# Side-chain swaps in a minibinder for a bacterial Fic family protein

The target is a Fic family protein from Bacteria, possibly a single domain of it.

Target sequence: MILLKVCKGEMSRQELMKKLKLKGRDNFNRLYLKPALKNQYLERTIADKPNSRLQKYRLTHLGKSLISYNHLRRSCSKRGELV

Starting minibinder: SRNRERILRLLERMVRELGKARSSEEARRAIKRVLREGIRELRRHGVSERAIEVFRHAGNIVEGLIVKHGMPPSSARNHMRAFIRIFRQ

Structure prediction before any mutation:
Amino acid sequence: MILLKVCKGEMSRQELMKKLKLKGRDNFNRLYLKPALKNQYLERTIADKPNSRLQKYRLTHLGKSLISYNHLRRSCSKRGELV
Amino acid sequence: SRNRERILRLLERMVRELGKARSSEEARRAIKRVLREGIRELRRHGVSERAIEVFRHAGNIVEGLIVKHGMPPSSARNHMRAFIRIFRQ
């Protein structure tokens, strides 16, 4: 969820890691990036060259929907409607 | 909270229906049924429309994955489980 929230437009791995204040590329890939791609919440902008140095990532329609769902749930919780 | 637990039970019912479904069409019908019946039940218990919309939104997303993206029921089930994990936070 936190990775999806920081993804604005198209962002490189390094830009995403900077927003999350993460330094370890391998941990970022394993814990955040690979799961988001596997679950199709995030997608590569250069699909035919997965290891391109120009690679960027963007939210899918599903990723945007998940953010919207979480926002609505949090709004209801803050209003006491789900307590 | 009773309203939270009611919505959780309905979301878990969707997970079970997706696990039973043998085709995308069977899964689609099951999700629509749980949505319709669940919204009626939540309204009957006085659950706010905003909280009902949380439930409706989750079901609509999963149905859309099946219909518009051709996602198999098992994959849709995994996404529904993720929605439940978020709901519990």

All structures and binding effects described here are computed predictions, not experimental results.

## The target's tail and the edges of the interface

Arg4, in binder helix 1, rests against Leu82 in the target's C-terminal tail. What does p.Arg4His do?

Prediction: The modelled interaction gets weaker, so the starting design remains the baseline, the best design so far. His4 only grazes Leu82, probably because histidine lacks the reach of arginine's long, flexible chain.

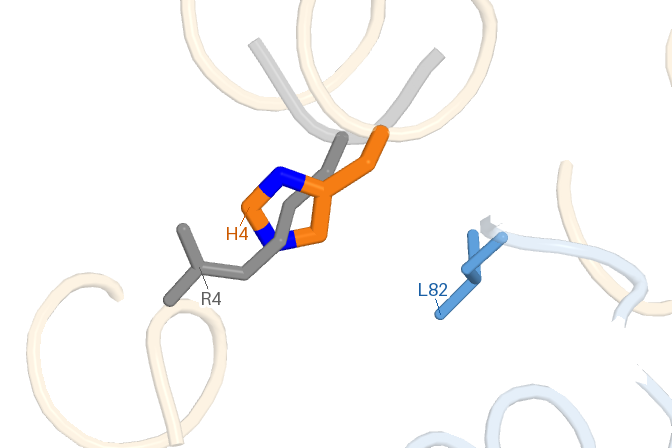
Binder swap p.Arg4His beside target Leu82, with the old side chain gray, the new one orange and target residues blue. Only one of the repeated predictions is pictured each time, with dashes for its possible hydrogen bonds; the discussion ignores those that don't recur across predictions.

Binder Asn3, in helix 1, brushes target Glu81, while binder Leu65, in helix 3, packs against target Leu62. How does a variant with both p.Asn3Thr and p.Leu65Gln fare?

Prediction: The pair strengthens the modelled interaction, and both swaps enter the baseline. Thr3 lightly touches target Glu81 and Leu82, Gln65 keeps the contact with Leu62, and binder Arg50 stops packing against target Glu81. These small shifts do not explain the gain, and neither swap can be credited alone.

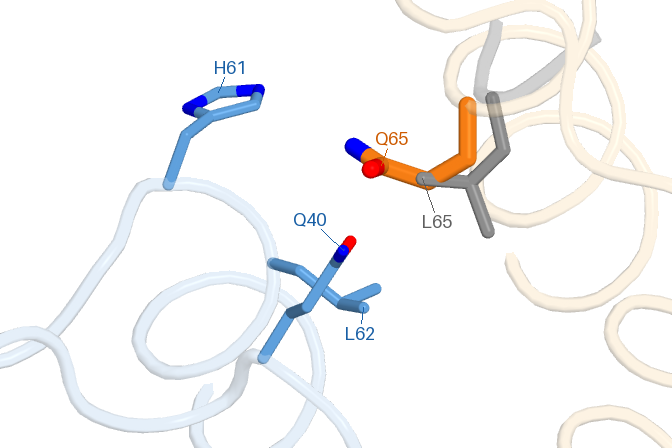
Binder swap p.Leu65Gln with target Gln40, His61 and Leu62.

Arg50, in binder helix 3, lies against target Cys76 and Arg79, close to the latter's positive charge. Phe87, in binder helix 4, packs against target Arg73 and Leu82. What follows from p.Arg50Glu together with p.Phe87Lys?

Prediction: The modelled interaction gets much weaker, and both swaps are dropped. No reliable bound arrangement emerges, so the new contacts are unknown. Glu50 might suit target Arg79 but repel Glu81, while Lys87 would replace an aromatic ring with a positive charge beside Arg73. Either swap, or both, could be responsible.

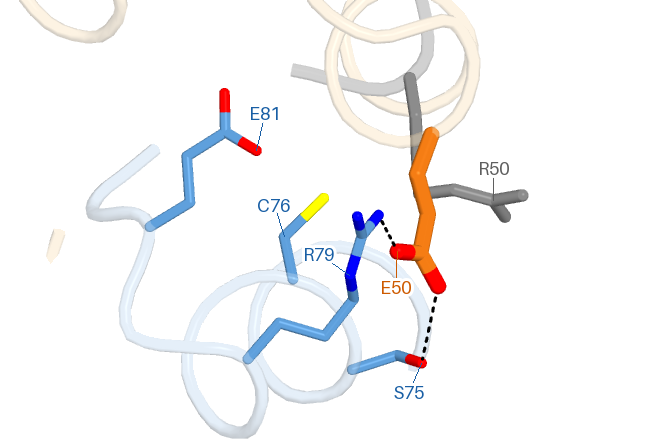
Binder swap p.Arg50Glu with target Ser75, Cys76, Arg79 and Glu81.

Ser75, in binder helix 4, has no consistent contact with the target. What is the effect of p.Ser75Arg?

Prediction: The modelled interaction is essentially unchanged, and the baseline keeps serine. Arg75 just reaches target Gln40, and elsewhere binder Arg50 forms a salt bridge with target Glu81. Position 75 seems too peripheral for the extra length to matter.

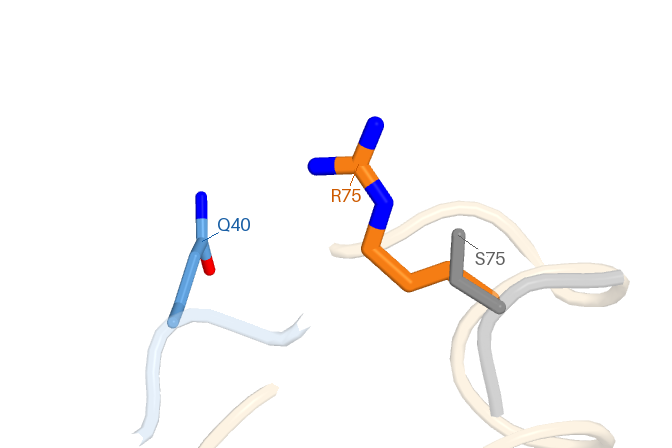
Binder swap p.Ser75Arg with target Gln40.

His79, also in binder helix 4, packs against target Asn39, Tyr41 and Leu62 and hydrogen-bonds to Tyr41. What happens with p.His79Leu?

Prediction: The modelled interaction gets stronger, and Leu79 joins the baseline. Of the old partners it keeps only Leu62. A nonpolar side chain may suit that leucine better, since partly burying histidine costs interactions with water that a hydrogen bond may not repay. The binder's N-terminus also shifts: Thr3 packs against target Leu82 and takes over from Ser1 in backbone bonding to target Val83, while Arg4 stops packing on Leu82. The gain may therefore not be wholly local.

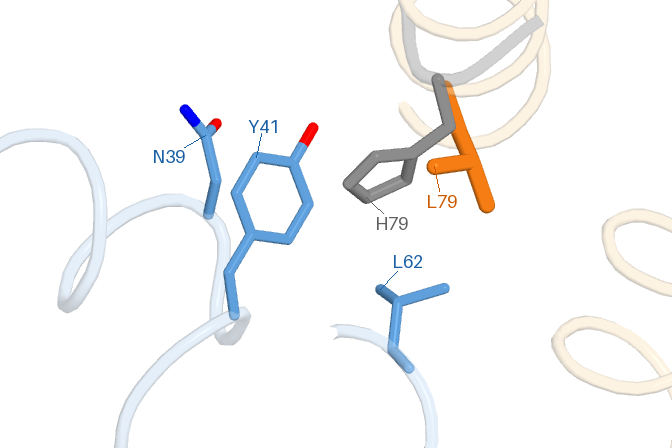
Binder swap p.His79Leu with target Asn39, Tyr41 and Leu62.

## Around target Tyr69

Val54, in binder helix 3, sits among target Tyr69, Leu72, Arg73 and Cys76. How does the interface respond to p.Val54Tyr?

Prediction: A much weaker modelled interaction results, and valine stays. The variant has no dependable placement on the target. Valine lies directly against the target helix, so a tyrosine ring probably needs more room than the site offers.

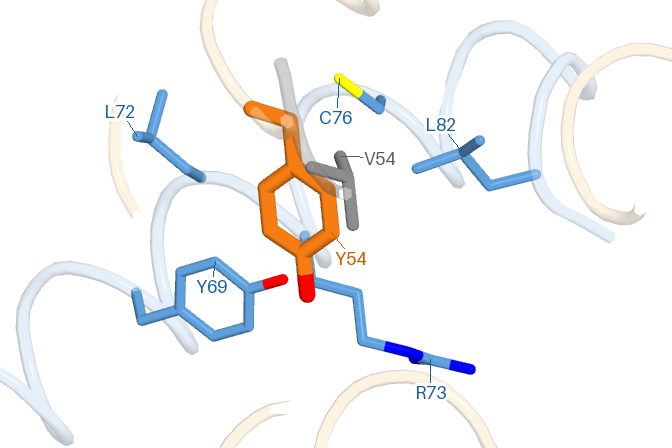
Binder swap p.Val54Tyr with target Tyr69, Leu72, Arg73, Cys76 and Leu82.

One turn along, binder Ala58 packs against target Tyr69. What comes of p.Ala58Leu?

Prediction: The modelled interaction weakens sharply, so the baseline retains alanine. Leu58 still touches Tyr69 but finds no new partner. Binder Thr3 loses its packing on target Leu82 and its backbone pairing with Val83, as Ser1 and Arg4 engage the tail instead. The likely problem is that extra bulk against Tyr69 disturbs how the helices seat.

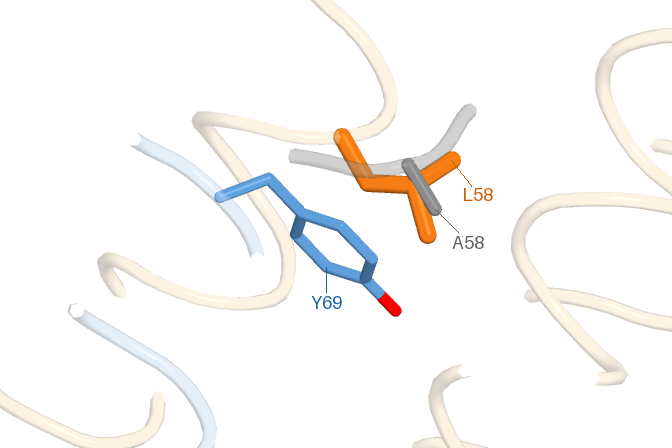
Binder swap p.Ala58Leu with target Tyr69.

Phe83, in binder helix 4, packs against target Leu66 and Tyr69. Where does p.Phe83Ile take the design?

Prediction: This swap makes the modelled interaction stronger and is carried forward. Ile83 gives up Leu66 but packs against Tyr69, with a backbone hydrogen bond to it. Binder Ile61 gains contact with Tyr69 as Val54 loses it, and binder Glu53 packs against target Leu72. A smaller hydrophobic side chain may let the tyrosine settle more comfortably between binder helices 3 and 4.

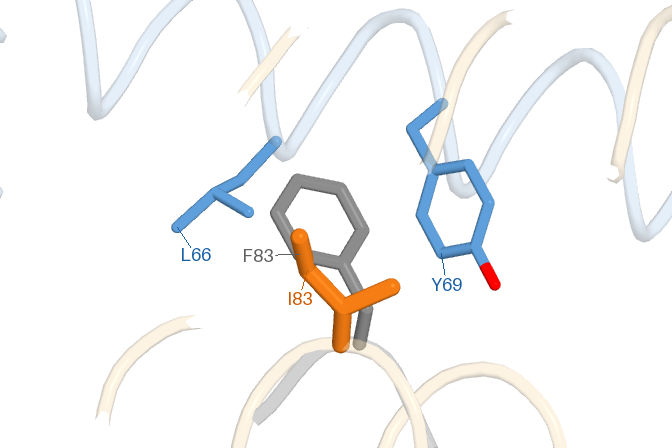
Binder swap p.Phe83Ile with target Leu66 and Tyr69.

Ile86, further along binder helix 4, touches target Met1, Tyr69 and Asn70, and its backbone hydrogen-bonds to target Arg73. What does p.Ile86Met change?

Prediction: The modelled interaction holds about level, and isoleucine is kept. Met86 preserves those contacts and also reaches target Leu66, while binder His57 gains a hydrogen bond to the backbone of target Tyr69. Either hydrophobic side chain seems to cover this patch adequately, and the bond from the binder's backbone survives the swap.

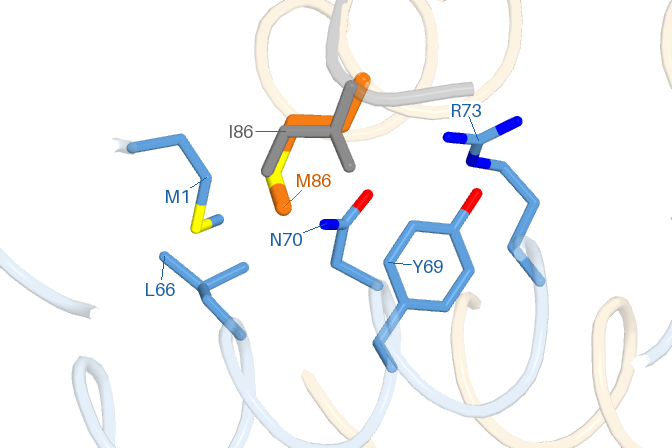
Binder swap p.Ile86Met with target Met1, Leu66, Tyr69, Asn70 and Arg73.

## Along binder helix 3 and its neighbours

Ala51, early in binder helix 3, makes only glancing contact with target Cys76, Glu81 and Leu82. How does p.Ala51Ile compare?

Prediction: There is no appreciable change in the modelled interaction, so alanine remains. Ile51 packs against Glu81 and Leu82, but binder Thr3 loses its hold on target Leu82 and Val83, with Ser1 bonding to Val83 instead. One grip on the tail may simply be traded for another.

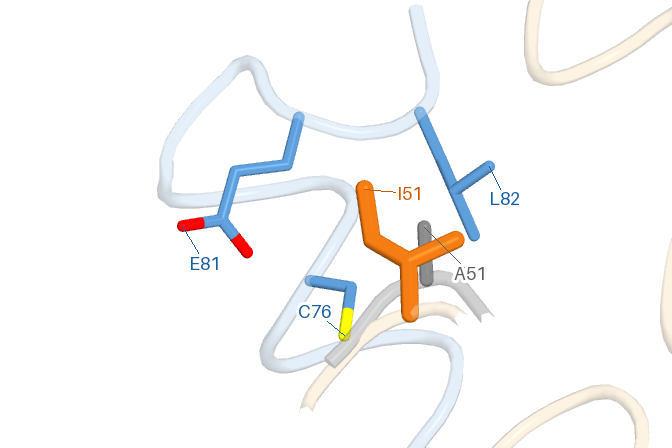
Binder swap p.Ala51Ile with target Cys76, Glu81 and Leu82.

Binder Gln65 lies against target Leu62. What is the result of p.Gln65Asp?

Prediction: The modelled interaction gets weaker, and the swap is discarded. Asp65 scarcely reaches target His61 and Leu62. Elsewhere, binder Ile83 and Ile86 lose their backbone hydrogen bonds to target Tyr69 and Arg73, although binder Val54 gains one to Tyr69. Aspartate is probably too short to cover Leu62, and its charge is a poor match for a nonpolar neighbour.

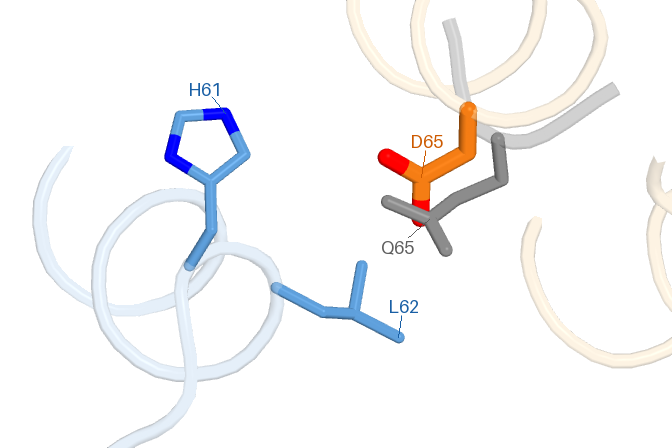
Binder swap p.Gln65Asp with target His61 and Leu62.

Ile61, in binder helix 3, packs against target Ser65 and Tyr69. What should be expected of p.Ile61Lys?

Prediction: The modelled interaction is far weaker, leaving isoleucine in the baseline. Lys61 keeps both contacts and even adds a hydrogen bond to target Ser68, but binder Val54 loses target Arg73 and binder Thr3 loses its bonds to target Val83. A plausible cause is the cost of placing a charge in a packed part of the interface, which a bond to serine cannot offset.

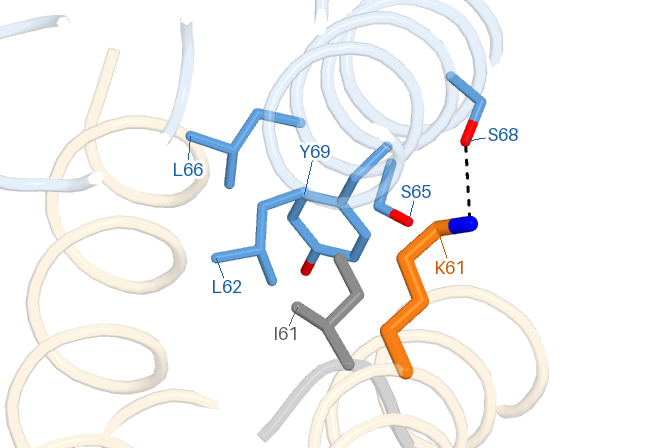
Binder swap p.Ile61Lys with target Leu62, Ser65, Leu66, Ser68 and Tyr69.

Returning to binder Gln65 and its contact with target Leu62, what does p.Gln65Met do?

Prediction: The swap leaves the modelled interaction much as it was, and glutamine stays. Met65 also packs against Leu62, with no changes elsewhere. Taken with the aspartate variant, this suggests that position 65 needs reach and a neutral side chain, whether polar or nonpolar.

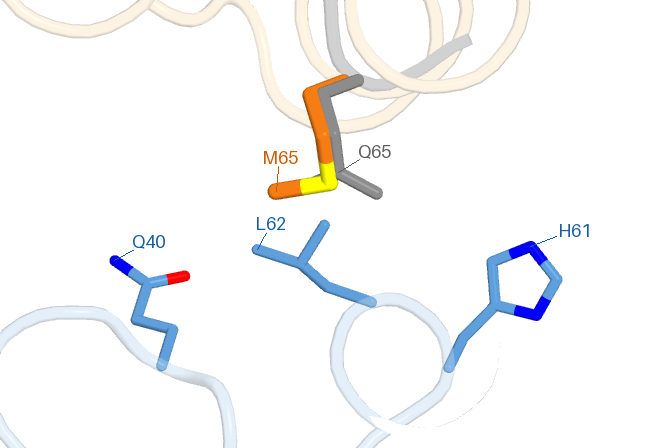
Binder swap p.Gln65Met with target Gln40, His61 and Leu62.

In the present baseline, which carries Ile83, binder Val54 packs against target Leu72, Arg73 and Cys76. How does p.Val54Tyr fare in this setting?

Prediction: Again the modelled interaction gets much weaker, and valine is retained. This time the variant has a defined pose, in which Tyr54 touches valine's partners plus target Tyr69 and Leu82. However, binder Glu53 loses target Leu72, and binder Thr3 loses its bonds to target Val83. Crowding would fit both tyrosine variants, since a large ring can touch more residues while spoiling the overall fit.

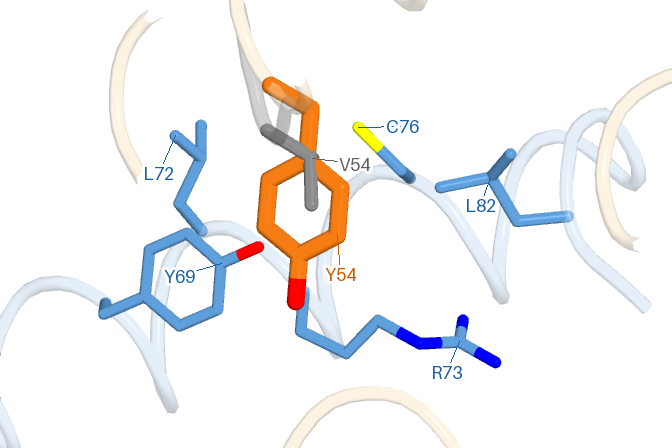
Binder swap p.Val54Tyr with target Tyr69, Leu72, Arg73, Cys76 and Leu82.

In binder helix 3, Glu53 packs against target Leu72 and Lys68 skims target His61. What happens when p.Glu53Phe is combined with p.Lys68Arg?

Prediction: The modelled interaction is about as strong as before, and neither swap is adopted. Phe53 packs against Leu72, and Arg68 remains only just in touch with His61. A backbone hydrogen bond to target Tyr69 passes from binder Ile83 to Val54. Both positions may be tolerant edge sites, though opposing effects cannot be excluded.

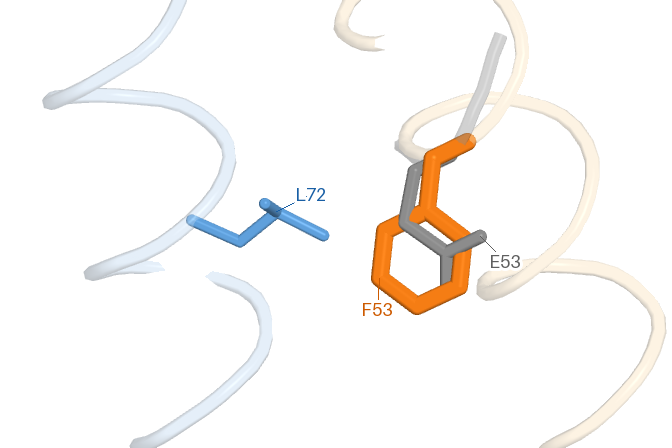
Binder swap p.Glu53Phe with target Leu72.

Binder His57, in helix 3, and Ile83, in helix 4, both pack against target Tyr69, and the backbone of Ile83 hydrogen-bonds to it. What is the outcome of p.His57Arg with p.Ile83Leu?

Prediction: Little changes in the strength of the modelled interaction, so the baseline stands. Both new residues keep their predecessors' contacts with Tyr69. Arg57 adds packing against target Leu72 and a hydrogen bond to Ser68, while Leu83 reaches target Leu66. Leucine may serve much as isoleucine does, but this variant cannot separate the two swaps.

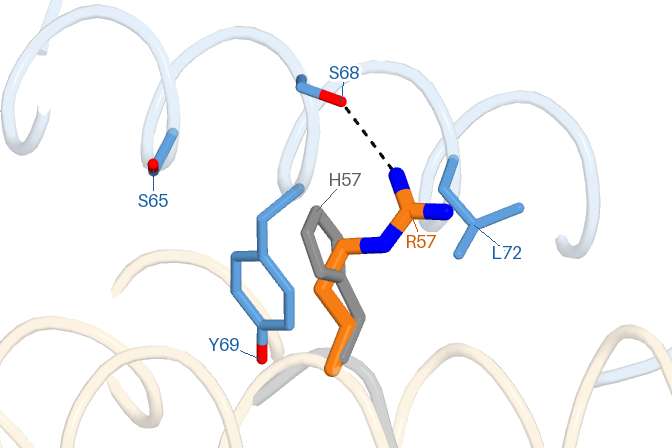
Binder swap p.His57Arg with target Ser65, Ser68, Tyr69 and Leu72.

## The resulting interface

The best design overall carries p.Asn3Thr, p.Leu65Gln, p.His79Leu and p.Phe83Ile. Its modelled interaction is far stronger than that of the starting design, and its interface is predicted with confidence.

Final minibinder: SRTRERILRLLERMVRELGKARSSEEARRAIKRVLREGIRELRRHGVSERAIEVFRHAGNIVEGQIVKHGMPPSSARNLMRAIIRIFRQ

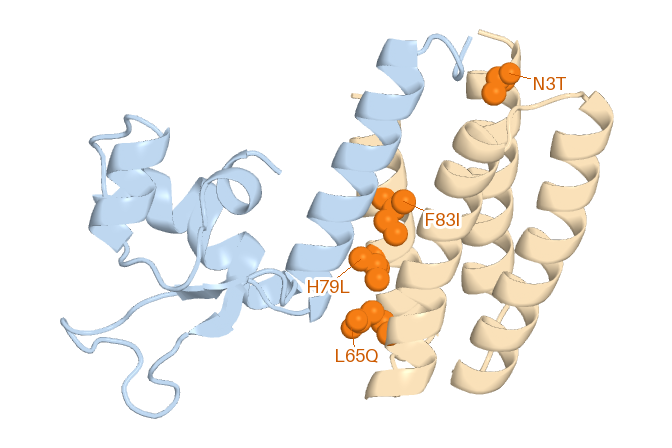
The final complex, with the target pale blue, the binder pale orange and side chains that differ from the start shown as orange spheres.

The predictions favor a close fit of binder helices 3 and 4 against the target helix bearing Leu62, Tyr69 and Arg73. Around target Tyr69 they favor compact nonpolar binder residues: alanine at 58, isoleucine at 61, isoleucine over phenylalanine at 83, and isoleucine or methionine at 86. Binder position 54 does best with a small side chain, valine, against target Leu72, Arg73 and Cys76. Target Leu62 is well matched by leucine at binder position 79 and a long, neutral residue such as glutamine or methionine at 65.

At the target's tail, binder Thr3 hydrogen-bonds to the Val83 backbone, Arg50 forms a salt bridge with Glu81, and Phe87 packs against Arg73 and Leu82. Arg50 and Phe87 are worth keeping, though they are only tested together. Binder positions 51 and 75 appear tolerant, as do 53, 57 and 68 on the less direct evidence of paired swaps.

The predictions disfavor bulk at binder positions 54 and 58, lysine at 61, aspartate at 65 and histidine in place of Arg4. On this target they reward side chains whose size and polarity fit the site, and extra contacts or hydrogen bonds alone do not ensure a stronger modelled interaction.